Side-chain changes in a minibinder against a nickel-type superoxide dismutase maturation protease

The starting design was a 79-residue minibinder that lay against its target, a nickel-type superoxide dismutase maturation protease from Cyanophyceae, through two helices and a C-terminal tail.

Target sequence: MSQLPDAGWQEYGYWLLRQRRLFQVVGASMQPTLNPGDRVLASCKSPDVLLQPGDLVIAQHPFKPNLRLIKRVSEIFYDGGCYLTSDNVSDPTAQDSRSFGIVGQDLIVGQVTSVFYRVS

Starting binder sequence: MSNLEKAFKIIAKDPRKIKSIEYYDDKKKKGSGILVRVKNDDGSEYFIYIRLKSSLAKLYIKLFKDQIKENLKIEKVYQ

Co-folded model of the target and the binder:
Amino acid sequence: MSQLPDAGWQEYGYWLLRQRRLFQVVGASMQPTLNPGDRVLASCKSPDVLLQPGDLVIAQHPFKPNLRLIKRVSEIFYDGGCYLTSDNVSDPTAQDSRSFGIVGQDLIVGQVTSVFYRVS
Amino acid sequence: MSNLEKAFKIIAKDPRKIKSIEYYDDKKKKGSGILVRVKNDDGSEYFIYIRLKSSLAKLYIKLFKDQIKENLKIEKVYQ
């Protein structure tokens, strides 16, 4: 699995210039990569952002409009659709593409770029 | 960890601990920069001094204050 780096000086600058958004992780579905309470920075989606398998993303839940998720891209299809997975294989409450299928690129809010704060 | 990193992390984790962010210009001590007053849970206070050129310090003070306002309502992402 791709490791998510801790935020460095460039990420702090991007965050201050509003080129990154700060999000707090709720739940255990992305353990061990991210723990509940961890805070991450994400780049906001642009129309031309190319995702790769292994990227971490913030995605809008396709059937629950008030719910945003943090997930890993397992596969990207030719139309830009993403098959999303959870890093915690033992979490029975995780919602990802196993339950809701392929997520259209229009529902990808942004790509997670770094960990801003880790709960320890 | 640098003083700038310390301030970023407080803004992100617990912005309510930041009591003031002020421009500081004192050639006798640290030159120009940002003075951040932080209040601990026990009521004690301390300062973080961040040395920056005056124009950059003033820009960052505005940016820090804007980010504190937004981070008081941090968005959650779920499993």

Binder helices 1 and 2 covered the target helix bearing Trp9, Tyr12, Trp15 and Leu16. The tail, Ile74 to Gln79, formed backbone hydrogen bonds with target Gln24, Val26, Arg68 and Ile70 and ended beside target Ser29. All structures and effects on binding were computed from a model's assessment of the interface, and none was measured.

Step 1. Glu5Ser/Asn71Gln left predicted binding essentially unchanged. In binder helix 1, serine gave up the packing of Glu5 on target Trp9 and Tyr12. In helix 2, Asn71 had only grazed target Trp15 and Leu22, whereas the longer glutamine packed on Leu22. The loss and gain may have offset each other, and the starting design remained the running best.

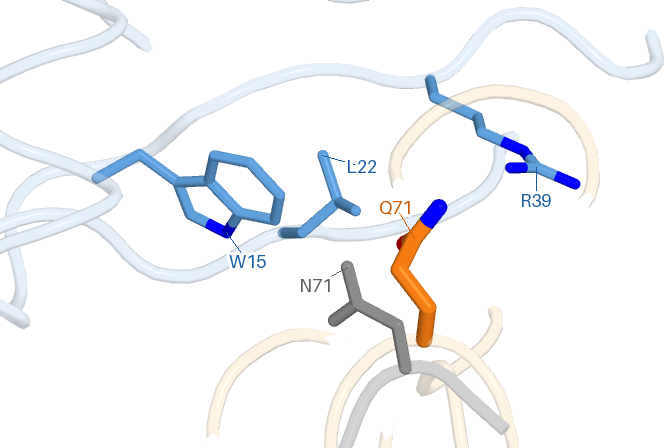
Asn71Gln near target Trp15, Leu22 and Arg39, with the old side chain gray, the new one orange and target residues blue. Each close-up shows one of several predicted models, with close polar atoms joined by dashes; the text goes by what most predictions agree on, which may be fewer bonds.

Step 2. Leu4Ile/Leu63Ala made little difference to predicted affinity and was not kept. Binder Leu4 had rested on target Trp9, and Leu63, in helix 2, on target Leu16. The variant could not be placed reliably, so its new contacts were unknown.

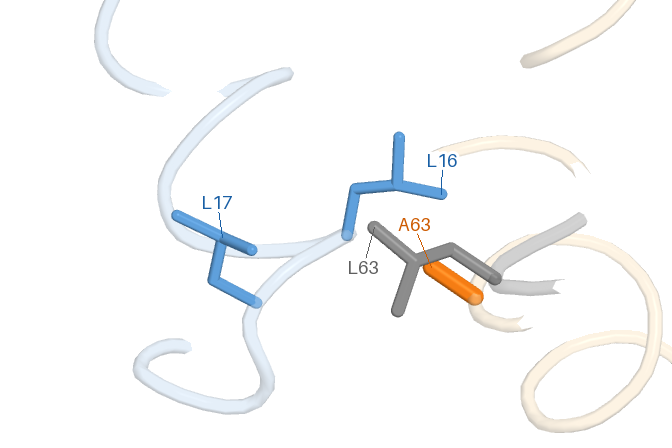
Leu63Ala beside target Leu16 and Leu17.

Step 3. With Phe8Tyr/Ala12Pro, the design was about as likely to bind, by the model, and both helix 1 changes were dropped. Tyrosine retained the contacts of Phe8 with target Trp9 and Tyr12 but not those with Trp15 and Leu16. Proline lost the packing of Ala12 on target Phe116 and its backbone hydrogen bond to Arg39. Binder Lys13 reached Phe116 instead, perhaps compensating in part.

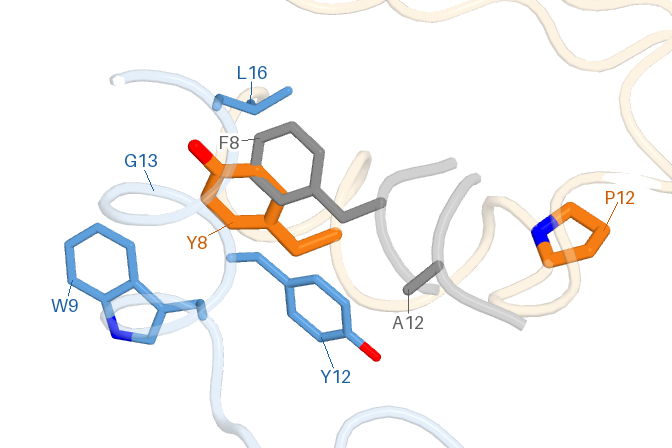
Phe8Tyr/Ala12Pro with target Trp9, Tyr12, Gly13 and Leu16, the old binder laid onto the new pose.

Step 4. Glu5Tyr/Gln79Arg reduced predicted binding and was discarded. The binder's terminal Gln79 had hydrogen-bonded to target Thr93 and the Ala28 backbone, while Glu5 had lain against target Trp9 and Tyr12. No dependable pose emerged. Arginine may have been too long for the terminal site, but the bulky tyrosine could also have been responsible.

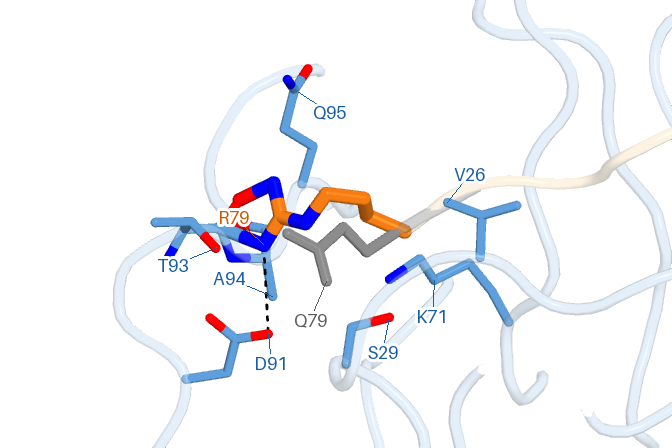
Gln79Arg among target Val26, Ser29, Lys71, Asp91, Thr93, Ala94 and Gln95.

Step 5. Predicted affinity stayed about level after Ile11Val, which was not retained. Binder Ile11, in helix 1, had packed on target Trp15. Valine is also nonpolar but one carbon smaller, and the pose was too uncertain to show whether it still reached the ring.

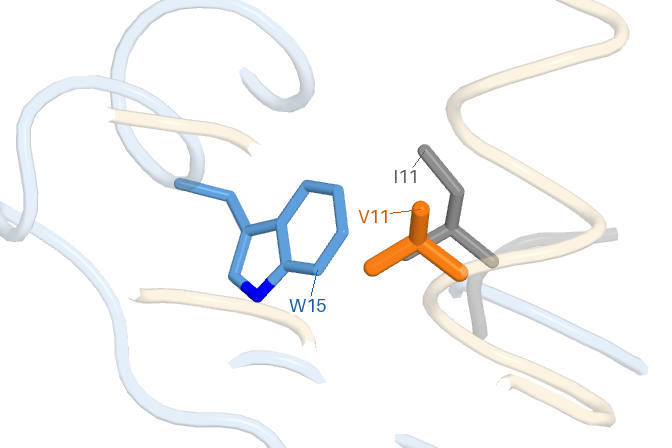
Ile11Val next to target Trp15.

Step 6. Asp14Thr/Glu70Ile/Tyr78Arg gave a predicted binder comparable to the running best and was set aside. Binder Asp14, in a loop, had only brushed target Arg39. Glu70, in helix 2, had formed a salt bridge with target Arg18, which isoleucine cannot make, and Tyr78 in the tail had packed on target Val26 and Leu67. With no trustworthy pose, the contacts could not explain the outcome.

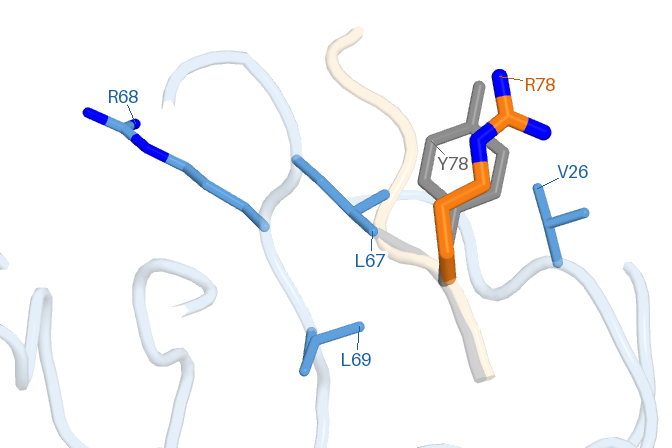
Tyr78Arg alongside target Val26, Leu67, Arg68 and Leu69.

Step 7. Asp66Glu/Gln79Asn improved predicted binding and became the running best. In binder helix 2, Glu66 preserved the salt bridge to target Arg18. Asn79 kept the contacts of glutamine and added hydrogen bonds to target Ser29, Lys71 and Asp91, with backbone pairing to Val26 and Gln95. The shorter amide probably let the chain end settle into this polar site, although the two changes were not tested separately.

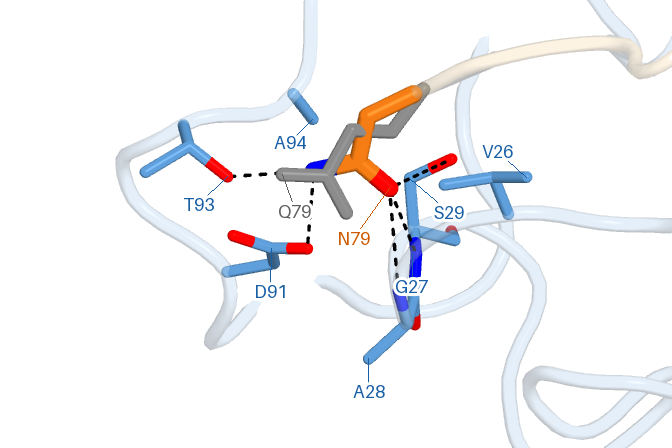
Gln79Asn with target Val26, Gly27, Ala28, Ser29, Asp91, Thr93 and Ala94.

Step 8. Glu75Asp had no appreciable effect on predicted binding, and glutamate stayed. Both acids at this binder tail position formed salt bridges with target Arg21 and Arg68, packed on Phe23 and paired with the Gln24 backbone. Either length appeared able to reach the arginines.

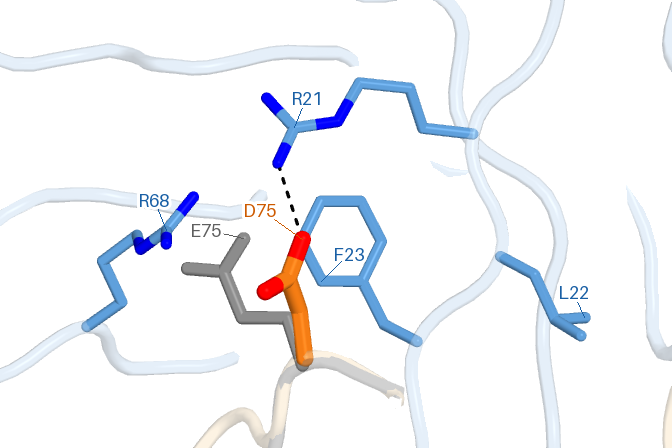
Glu75Asp near target Arg21, Leu22, Phe23 and Arg68.

Step 9. After Glu75Gly/Asn79Ser, predicted affinity was again similar, and the running best stood. Glycine lost the salt bridges and Phe23 packing but retained the backbone bond to target Gln24. Serine gave up target Asp91, Thr93 and Gln95, yet hydrogen-bonded along the target backbone from Val26 to Ser29 and touched Met30. This suggested that the salt bridges were dispensable here and that another small polar residue could end the tail.

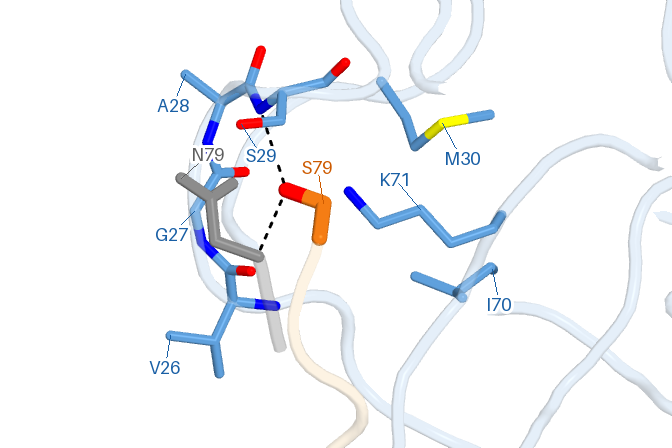
Asn79Ser with target Val26, Gly27, Ala28, Ser29, Met30, Ile70 and Lys71.

Step 10. Gln67Lys produced a far better predicted binder and was carried forward. In binder helix 2, lysine kept the hydrogen bond to the target Trp15 backbone and packed on both Trp15 and Leu16. Glutamine's other hydrogen bond to Trp15 disappeared, while binder Glu70 gained one. The long aliphatic stem of lysine plausibly suited this nonpolar patch, and its amine could reach the backbone carbonyl. Helix 1 lost some packing, however, so the contacts only partly explained the size of the gain.

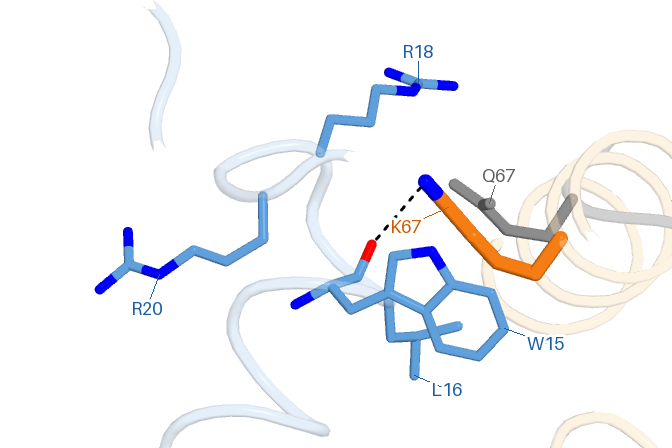
Gln67Lys beside target Trp15, Leu16, Arg18 and Arg20.

Step 11. Lys67Asp/Val77Ala sharply lowered predicted affinity and was rejected. Binder Val77, in the tail, had nestled against target Phe23, Ile58, Arg68 and Ile70. The variant had no reliable pose. Alanine may have underfilled this largely hydrophobic pocket, and aspartate lacks the stem and amine that Lys67 had offered target Trp15 and Leu16. Either change could have caused the drop.

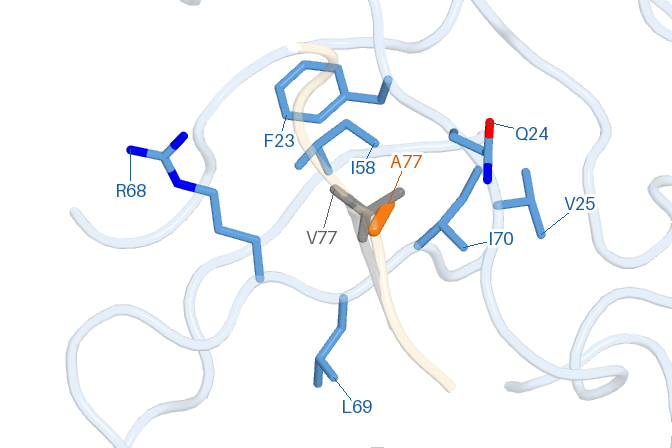
Val77Ala amid target Phe23, Gln24, Val25, Ile58, Arg68, Leu69 and Ile70.

Step 12. Tyr60Asp/Lys76His made the design much less likely to bind, by the model, and was not adopted. In the binder tail, histidine packed on target Val26 as lysine had. In helix 2, aspartate lost the contact of Tyr60 with target Leu16. Replacing an aromatic ring with a short charged group beside a nonpolar surface was the likelier cause, though it was not isolated.

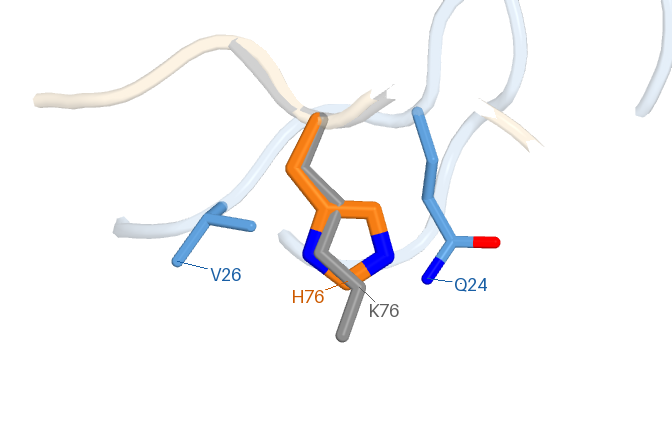
Lys76His next to target Gln24 and Val26.

Step 13. Predicted affinity was higher with Ile68Val/Val77Leu, which became the running best. Binder position 68, in helix 2, had no lasting target contact before or after. Leu77 met the same target residues as valine (Phe23, Ile58, Arg68 and Ile70) and may have filled the pocket better, though an indirect effect of Val68 remained possible. The gain came despite lost backbone bonds from binder Tyr78 to target Ile70 and from binder Asn79 to target Val26.

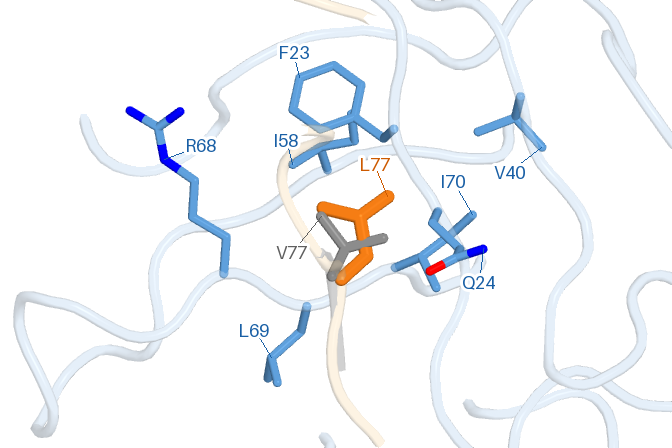
Val77Leu amid target Phe23, Gln24, Val40, Ile58, Arg68, Leu69 and Ile70.

Step 14. Glu75Asp/Leu77Ile yielded a poorer predicted binder and was dropped, although it restored those backbone bonds. Asp75 kept the salt bridge to target Arg21 but not to Arg68, and Ile77 touched target Val25 in place of Arg68. Because Glu75Asp alone had been neutral in an earlier background, isoleucine was the likelier cause. Like valine, it branches close to the backbone, which may suit this pocket less well.

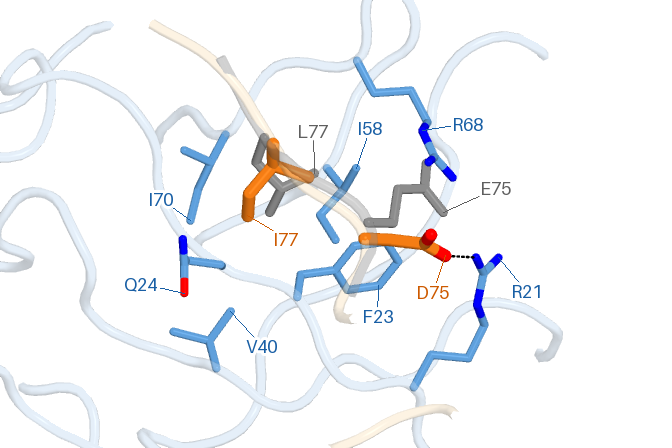
Glu75Asp/Leu77Ile with target Arg21, Phe23, Gln24, Val40, Ile58, Arg68 and Ile70.

Step 15. Phe8Arg greatly reduced predicted binding, and phenylalanine was retained. This binder helix 1 residue had packed on target Tyr12, Trp15 and Leu16, and the variant could not be positioned with confidence. Together with the tolerance of tyrosine in step 3, this suggested that the patch favored an aromatic ring over a flexible, charged side chain.

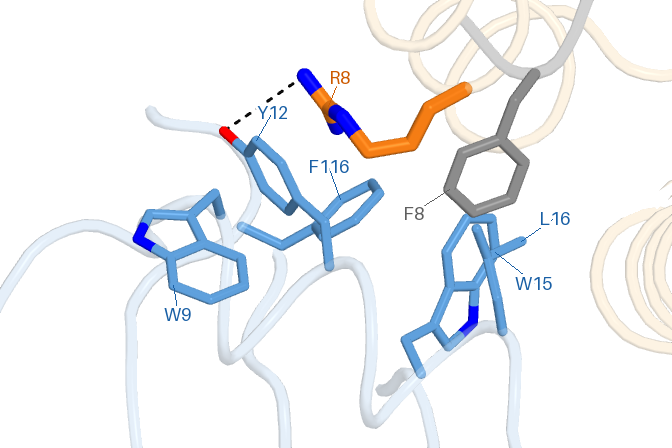
Phe8Arg facing target Trp9, Tyr12, Trp15, Leu16 and Phe116.

Step 16. Ala12Gly/Ser55Lys/Asn71Ser improved predicted binding and was kept. Gly12 exchanged packing on target Phe116 for a backbone hydrogen bond to Arg39. Ser71 also bonded to Arg39, as asparagine had, but left target Trp15 and Leu22. Binder position 55, in helix 2, made no persistent target contact in either form. Binder Leu4 and Phe8 regained target Trp9, and Glu5 regained Tyr12. The smaller residues may have let helix 1 seat better, but no single change could be credited.

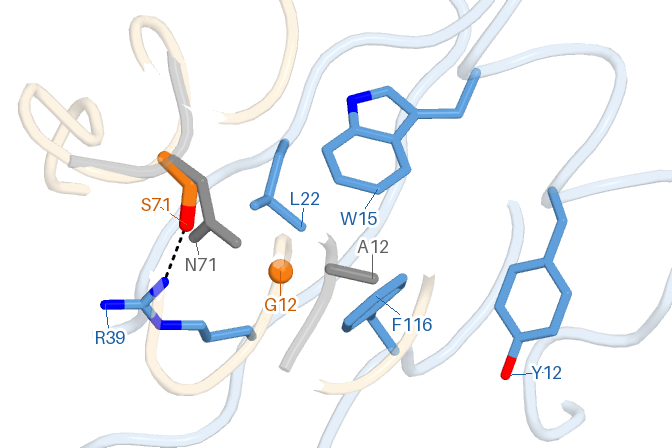
Ala12Gly/Asn71Ser with target Tyr12, Trp15, Leu22, Arg39 and Phe116.

The design from step 16 was the overall best, a far better predicted binder than the start, with a confidently modelled interface. It carried Ala12Gly/Ser55Lys/Asp66Glu/Gln67Lys/Ile68Val/Asn71Ser/Val77Leu/Gln79Asn.

Final binder sequence: MSNLEKAFKIIGKDPRKIKSIEYYDDKKKKGSGILVRVKNDDGSEYFIYIRLKSKLAKLYIKLFKEKVKESLKIEKLYN

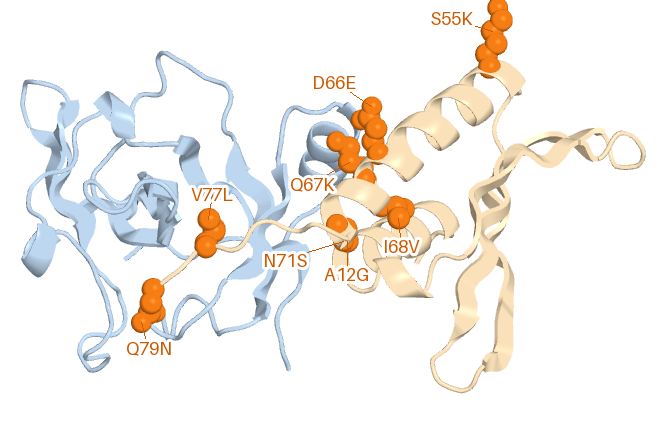
The whole final complex, with the target pale blue, the binder pale orange and side chains that differ from the start as orange spheres.

Against the target helix from Trp9 to Leu16, the predictions favored aromatic residues at binder positions 8 and 60 and, most clearly, lysine at 67. Glu66 paired with target Arg18, and small residues at binder positions 12 and 71 accompanied hydrogen bonding to target Arg39. In the tail, the predictions favored backbone pairing with target Gln24 and Val26, leucine at binder position 77 for the pocket of target Phe23, Ile58 and Ile70, and asparagine or serine at 79 beside target Ser29. Binder position 75 was permissive. The clearest change to avoid was arginine at binder position 8. Aspartate at 60 or 67, alanine or isoleucine at 77, and arginine at 79 also appeared in poorer predicted binders, though always alongside another change.